# Tuning a minibinder against ribosomal protein bS20

A histidine caps a short glycine-valine-isoleucine loop on the target, small ribosomal subunit protein bS20, amid helices rich in lysine and amide side chains. A 94-residue minibinder is modelled against this site. All structures and effects on binding here are computed estimates, untested by experiment.

Target sequence: MANIKSQIKRNRQNEKRRLRNKSVKSSLKTAIRKFHEAAETGDVEKATVLMRDAARKLDKAASKGVIHANQAANRKSAIAKRVASFSA

Starting binder: ESRFARFFAGQEAANAEDMVEVVREFLAQGASEDDQRDLINAVYNQIMEMDDPEEIREYVDALERIAGDFSPELQRSIDETVAWYRREIEEAEQ

Here is the predicted structure of the unmutated complex.
Amino acid sequence: MANIKSQIKRNRQNEKRRLRNKSVKSSLKTAIRKFHEAAETGDVEKATVLMRDAARKLDKAASKGVIHANQAANRKSAIAKRVASFSA
Amino acid sequence: ESRFARFFAGQEAANAEDMVEVVREFLAQGASEDDQRDLINAVYNQIMEMDDPEEIREYVDALERIAGDFSPELQRSIDETVAWYRREIEEAEQ
């Protein structure tokens, strides 16, 4: 059983992790939104550039433990398929 | 605009049970694997926006209940993700 001092240290670490994760999540959300905006306009060149940026951020977020690797993989698959549909 | 379109556009469900309702209604229409992938991505986006561990737990628990409605490949991926979130919440509570 963890003592009170250990729980206090753990709670402070969890709070710092949450704040750091919030920054990473905000950056990822912006990257995904910009991708969707470009895809909606049909600008395939811009959407491709933004897809690559979002994919990098998804991978980085997964490596930092902000999201699960399956979340990153599933999202990357969806945005790549959307971009591929322009070229087909 | 339909409830599905708003959900996919990132408008949050009011609660975990509203999310379950939207997901099940969409899947009942005979969603393709790609549609199911888009649907779960929308759910993950909502969870990602949450800061409250109790709210995240409610959504994750609800997601576990409906994971079997997705394709077998997606169900396995979802189950792994649910288990991961549960570990993250437990760690945050210690």
């Amino acid at each position: 059983m963890a003592n009170i001092k250990s729980q206090i240290k753990r709670n402070r670490q969890n709070e710092k992790r949450r704040l750091r994760n919030k920054s990473v999540k905000s950056s990822l959300k912006t990257a995904i939104r910009k991708f969707h905006e470009a895809a909606e306009t049909g600008d395939v060149e811009k959407a491709t550039v933004l897809m690559r940026d979002a994919a990098r951020k998804l991978d980085k977020a997964a490596s930092k433990g902000v999201i699960h690797a399956n979340q990153a993989a599933n999202r990357k698959s969806a945005i790549a398929k959307r971009v591929a549909s322009f070229s087909a | 605009e339909s409830r599905f379109a708003r959900f996919f556009a990132g408008q949050e469900a009011a609660n975990a049970e509203d999310m379950v309702e939207v997901v099940r209604e969409f899947l009942a229409q005979g969603a393709s694997e790609d549609d199911q992938r888009d649907l779960i991505n929308a759910v993950y986006n909502q969870i990602m926006e949450m800061d409250d561990p109790e709210e995240i737990r409610e959504y994750v628990d609800a997601l576990e209940r409906i994971a079997g409605d997705f394709s077998p490949e997606l169900q396995r991926s979802i189950d792994e993700t649910v288990a991961w979130y549960r570990r993250e919440i437990e760690e945050a509570e210690q």

At the start, binder helix 3 sets R37 and N41 against target N74, M48 against target K25, L28 and I67, and D34 and E49 opposite target lysines. From binder helix 5, W84 lies along the target's loop from G65 to H68. All substitutions are in the binder, each trial building on the best design so far, the current lead.

## The rim and outlying positions

Trial 1 combines A to R at position 14, A to L at position 31 and E to R at position 88. In complex with the target, the variant is predicted to have enhanced affinity. Positions 14 and 31 lie in loops without lasting target contact. On helix 5, E88's salt bridge to target R17 gives way to R88 grazing target N21 and G65, while binder E1 gains a hold on target H36. No single substitution can take the credit, and all three carry forward.

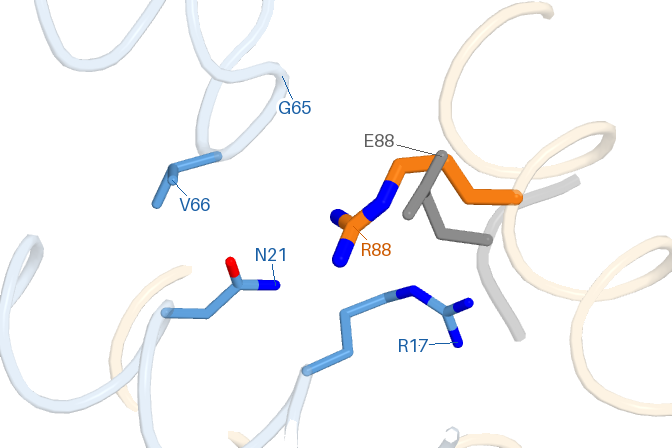
E to R at position 88 near target R17, N21, G65 and V66, with the old side chain gray, the new one orange and target residues blue. Each close-up shows one of several predicted models, with close polar atoms joined by dashes; the text goes by what most predictions agree on, which may be fewer bonds.

Trial 2 makes D to L at position 69. This variant should bind more tightly than the current lead, according to the prediction, and replaces it. Neither side chain reaches the target from helix 4. The backbone of binder A92 gains a hydrogen bond to target N14, so the benefit is presumably indirect.

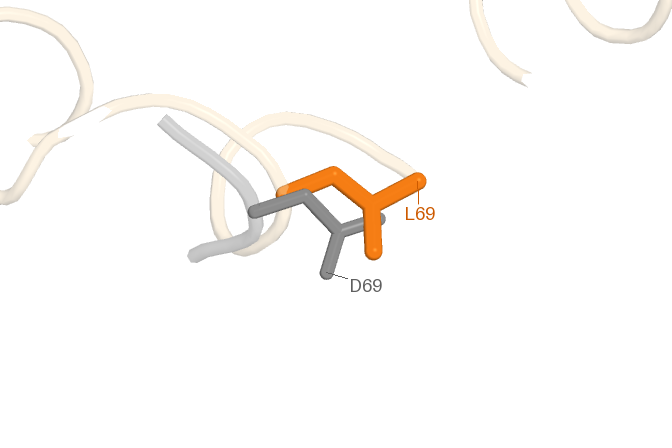
D to L at position 69, with no target residue close enough to draw.

Trial 3 enters Q to W at position 94, and the predicted effect is unfavorable for binding. The terminal Q94 hydrogen-bonds through its backbone to target R10, whereas W94 only brushes target R17 and K25. Binder A92 also releases target N14, suggesting that the bulky ring repositions the tail. The current lead stays.

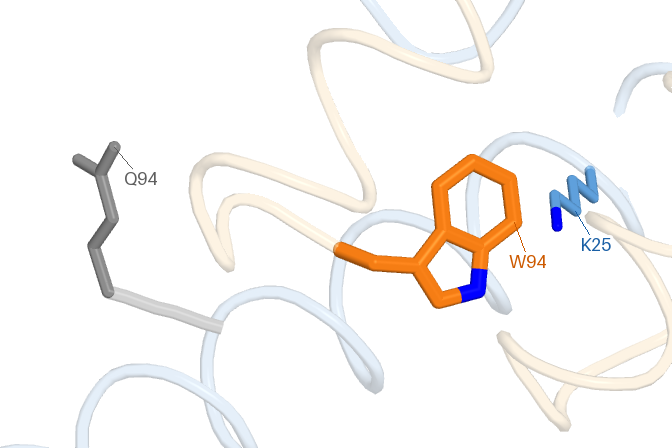
Q to W at position 94 near target K25, with the old binder laid onto the new pose.

In trial 4, following G to P at position 68, the binder is expected to bind less tightly, so glycine stays. Neither residue has a lasting target contact to explain this. Proline lacks a backbone amide hydrogen and may distort helix 4.

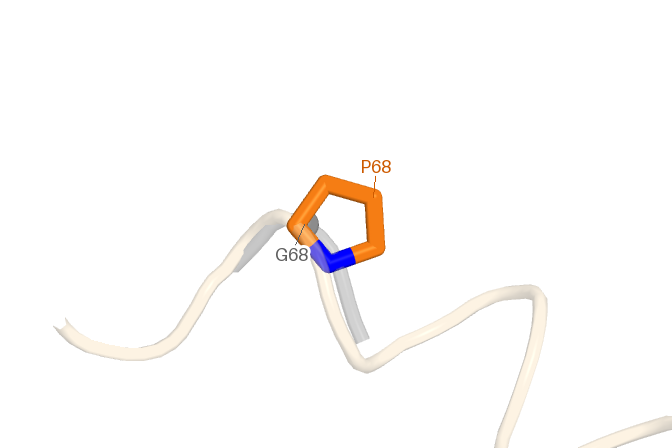
G to P at position 68, with no target residue within drawing distance.

Trial 5 puts D to N at position 51 and Q to I at position 94 on the binder: predicted binding is far down against the current lead, and the pair is dropped. Loop residue D51, here salt-bridged to target R18, becomes a neutral amide resting on target K22. I94 skims target R18 and N21, and the tail again loses its bonds to target R10 and N14. Either substitution could be responsible.

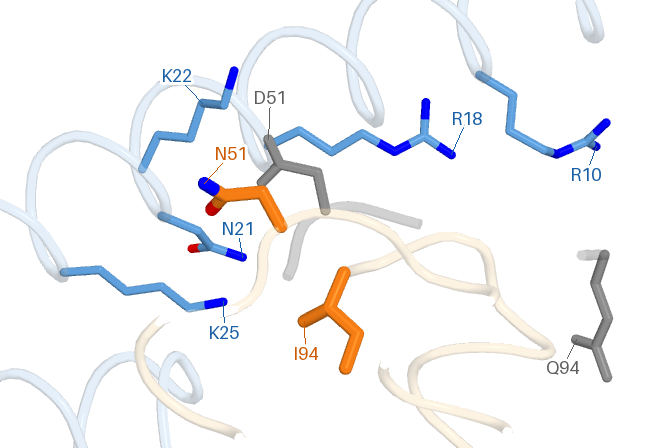
D to N at position 51 and Q to I at position 94, with target R10, R18, N21, K22 and K25.

## The central faces of helices 3 and 5

Trial 6 introduces I to L at position 40 and N to M at position 45, and the result is a predicted improvement in binding. Both sit on helix 3, where position 40 grazes target N74 before and after. Position 45 trades a hydrogen bond to target R75 for light contact with target K29, I32 and R75. Meanwhile binder N41 gains a bond to the backbone of target R75, and binder M48 and D51 engage target K25, though bonds from binder R88 and A92 lapse. Flexible, nonpolar methionine may help the helix settle, but its contribution is not isolated. Both substitutions join the current lead.

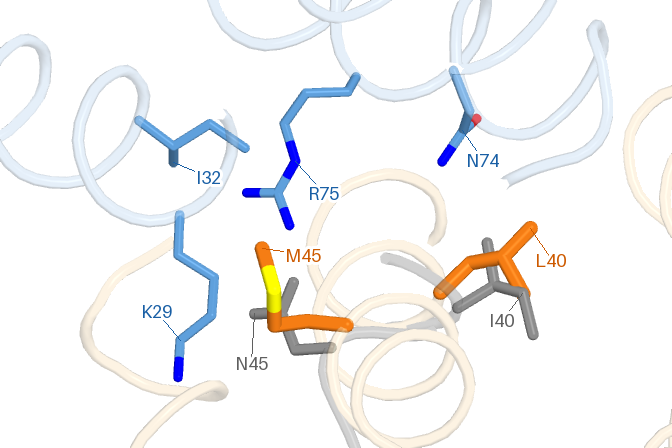
N to M at position 45 and I to L at position 40, with target K29, I32, N74 and R75.

Trial 7 combines S to T at position 2, T to H at position 81 and W to I at position 84. The modelled change is strongly affinity-reducing and is discarded. Position 2, on helix 1, starts without a steady contact, but T81 rests against target H68 and Q71, and W84 covers target G65, I67 and H68. The variant cannot be placed reliably on the target. Losing the broad indole or crowding position 81 are plausible causes.

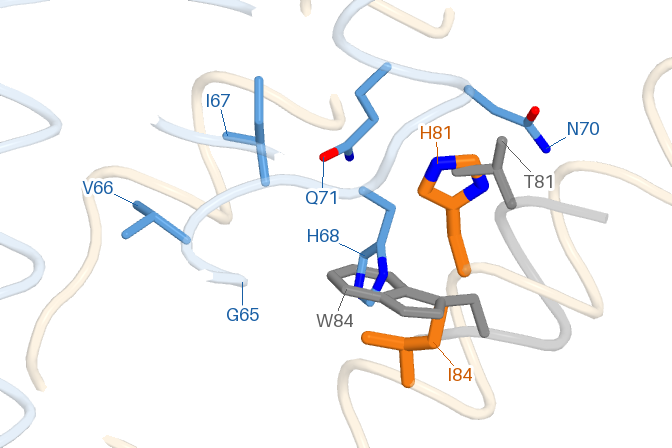
W to I at position 84 and T to H at position 81, with target G65 through H68, N70 and Q71.

Trial 8 makes M to D at position 45, M to D at position 48 and S to Q at position 77. The variant is expected to bind far less tightly than the current lead, which stands. D45 forms a salt bridge with target R75, D48 forms another with target K25, and Q77 on helix 5 shifts its hydrogen bonding from target N70 to N74. However, position 48 leaves target I67, and binder R37 and N41 lose backbone-mediated bonds to target N74 and R75. Matching charges apparently cannot repay the lost packing and hydrogen bonds.

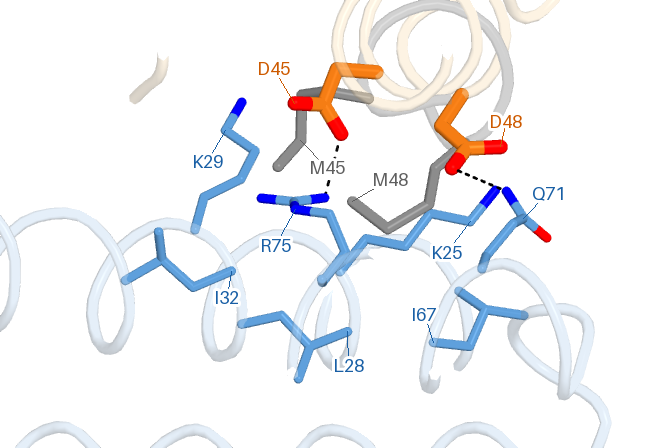
M to D at positions 48 and 45, with target K25, L28, K29, I32, I67, Q71 and R75.

Trial 9 enters E to M at position 80, with a computed effect that is neutral for binding. This helix 5 residue exchanges its hydrogen bond to target N70 for glancing contact with target H68 and N70. The bond seems dispensable, though the current lead keeps E80.

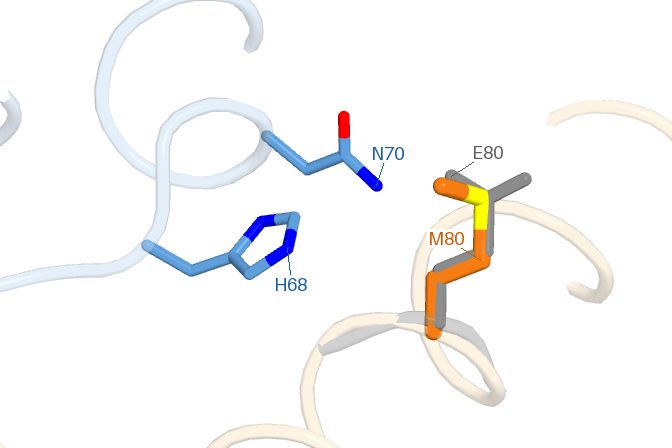
E to M at position 80 beside target H68 and N70.

In trial 10, following E to M at position 1, N to R at position 41 and E to K at position 80, the binder is predicted to bind much less tightly, and none is kept. Beforehand, E1 holds target H36, E80 bonds to target N70, and N41 bonds to the backbone of target N74 and R75. No trustworthy arrangement emerges afterward. Arginine may be too long for the amide's niche, and added positive charge may repel this basic target.

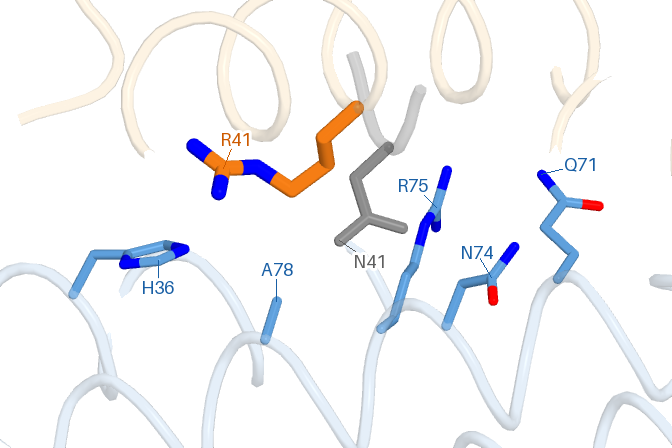
N to R at position 41, with target H36, Q71, N74, R75 and A78.

## Along helix 3 and the adjoining loop

Trial 11 puts R to K at position 37 and M to F at position 50 on the binder: predicted binding is flat, leaving the current lead in place. K37 keeps the packing and backbone bond to target N74, while shedding both arginine's side-chain bond and its close approach to the like-charged target K81. These effects may cancel. Loop position 50 still bonds to target K25 through its backbone, which either residue can supply.

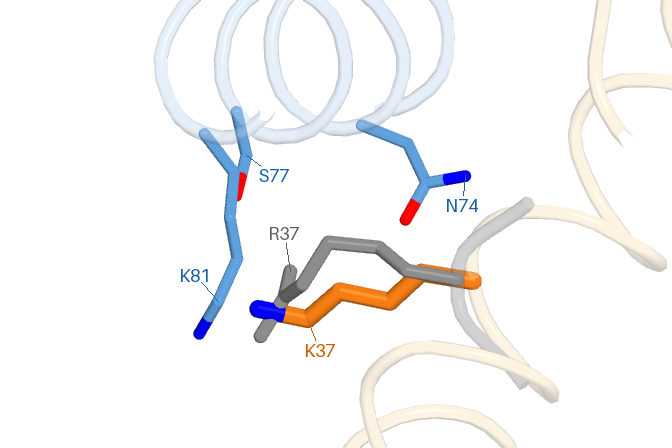
R to K at position 37 near target N74, S77 and K81.

Trial 12 combines E to M at position 1, M to A at position 48 and Y to H at position 85. For the complex, this is predicted to be a sharply affinity-reducing change, and it is set aside. The original residues contact target H36, target K25 and I67, and target Q71, respectively. The variant's placement is too uncertain to read new contacts. Alanine could leave a gap beside target I67, but the other substitutions may matter as much.

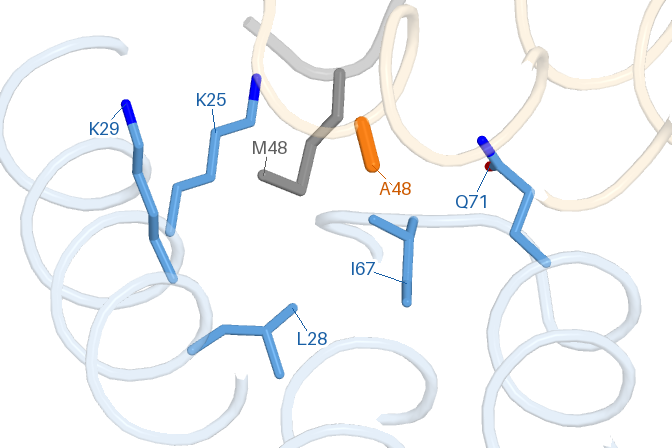
M to A at position 48, with target K25, L28, K29, I67 and Q71.

Trial 13 makes E to L at position 49 and R to F at position 88. By the prediction, this variant should bind less tightly than the current lead, so it is dropped. L49 lies against target K25 and K29 but cannot keep glutamate's salt bridge to the latter. F88 loses arginine's faint contact with target G65. The missing charge pair is a likely cause, though not tested alone.

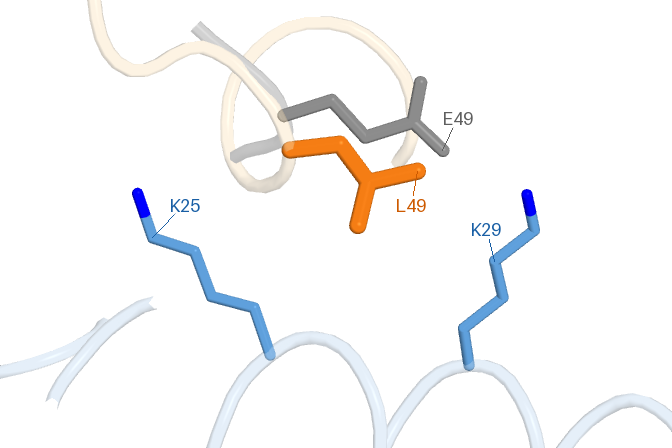
E to L at position 49 beside target K25 and K29.

Trial 14 enters R to N at position 37, E to T at position 80 and T to Q at position 81. The predicted effect is very unfavorable, and none carries forward. N37 still hydrogen-bonds to target N74 but no longer packs against it, while T80 and Q81 touch target H68 without the earlier contacts to target N70 and Q71. Binder N41 also loses part of its hold on target N74, suggesting a general loosening of this polar patch.

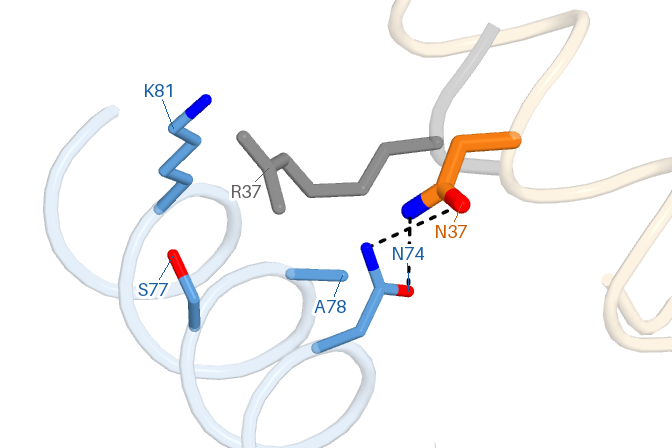
R to N at position 37, with target N74, S77, A78 and K81.

In trial 15, following R to L at position 37 and N to W at position 41, the binder is expected to bind far more weakly, and the current lead stands. L37 stays against target N74, but its hydrogen bonds there give way to a backbone bond to target R75. W41 spreads over target I32, Q71 and R75 without asparagine's hydrogen bonds. Nonpolar surface appears a poor substitute for that network.

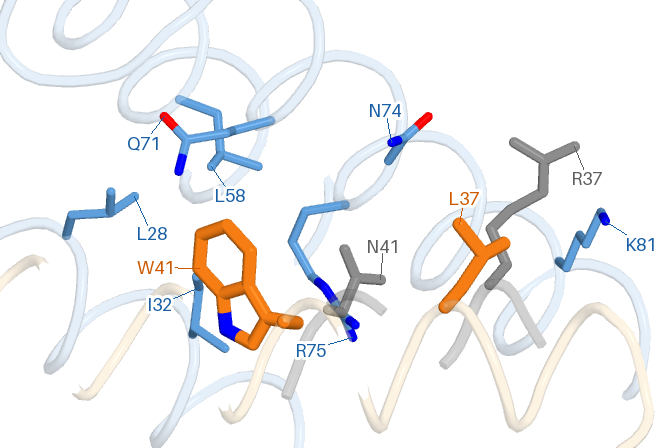
N to W at position 41 and R to L at position 37, with target residues including I32, Q71, N74 and R75.

Trial 16 puts D to Y at position 51 on the binder: computed binding is level with the current lead, which keeps aspartate. The salt bridge to target K25 is replaced by packing against target K22 and K25. An aromatic ring can lie along lysine's hydrocarbon stem, which may offset the lost charge.

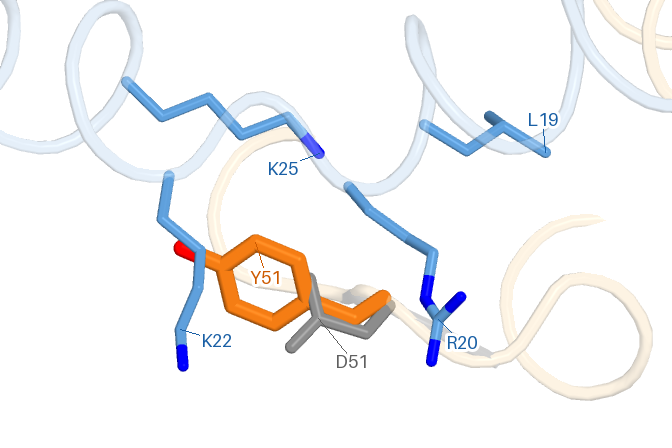
D to Y at position 51 near target L19, R20, K22 and K25, with the old binder laid onto the new pose.

Trial 17 introduces R to Y at position 37 and N to W at position 41, giving a steep decline in predicted binding, and neither is kept. Y37 leans on target N74 and W41 on target I32, Q71 and R75, but both positions lose their hydrogen bonds. As in trial 15, a new salt bridge from binder D38 to target R75 seems insufficient compensation. Tryptophan is the shared suspect, although position 37 changes both times.

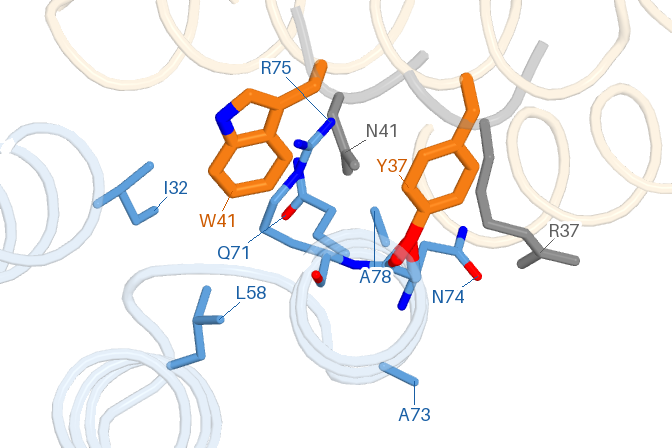
N to W at position 41 and R to Y at position 37, with target residues including I32, Q71, N74 and R75.

## The whole interface

The best design is the one from trial 6, predicted to bind far better than the start, with a confidently modelled interface. It carries R14, L31 and R88 from trial 1, L69 from trial 2, and L40 and M45 from trial 6.

Final binder: ESRFARFFAGQEARNAEDMVEVVREFLAQGLSEDDQRDLLNAVYMQIMEMDDPEEIREYVDALERIAGLFSPELQRSIDETVAWYRRRIEEAEQ

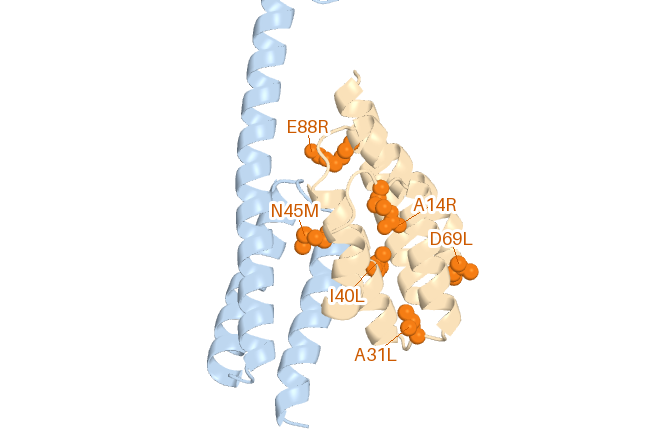
The final complex, with the target pale blue, the binder pale orange and side chains that differ from the start as orange spheres.

The predictions favor a polar center flanked by nonpolar packing. At the center, binder N41 offers a compact amide to target N74 and R75, beside a long arginine or lysine at binder position 37. Binder M48 and W84 supply large nonpolar surfaces around target I67, while binder Y44, T81 and Y85 meet target Q71 and binder S77 bonds to target N70. Acidic binder D34 and E49 pair with target K81 and K29. These preferences rest on contacts and grouped substitutions, so individual contributions remain uncertain.

Binder position 51 tolerates tyrosine and position 80 methionine, and even positions away from the interface, such as 69, can improve predicted binding. The predictions argue against bulky residues at binder position 41, small or charged ones at 48, shrinking W84, proline at 68 in helix 4 and large nonpolar residues at 94. They also discourage adding salt bridges at the expense of the central hydrogen bonds and packing.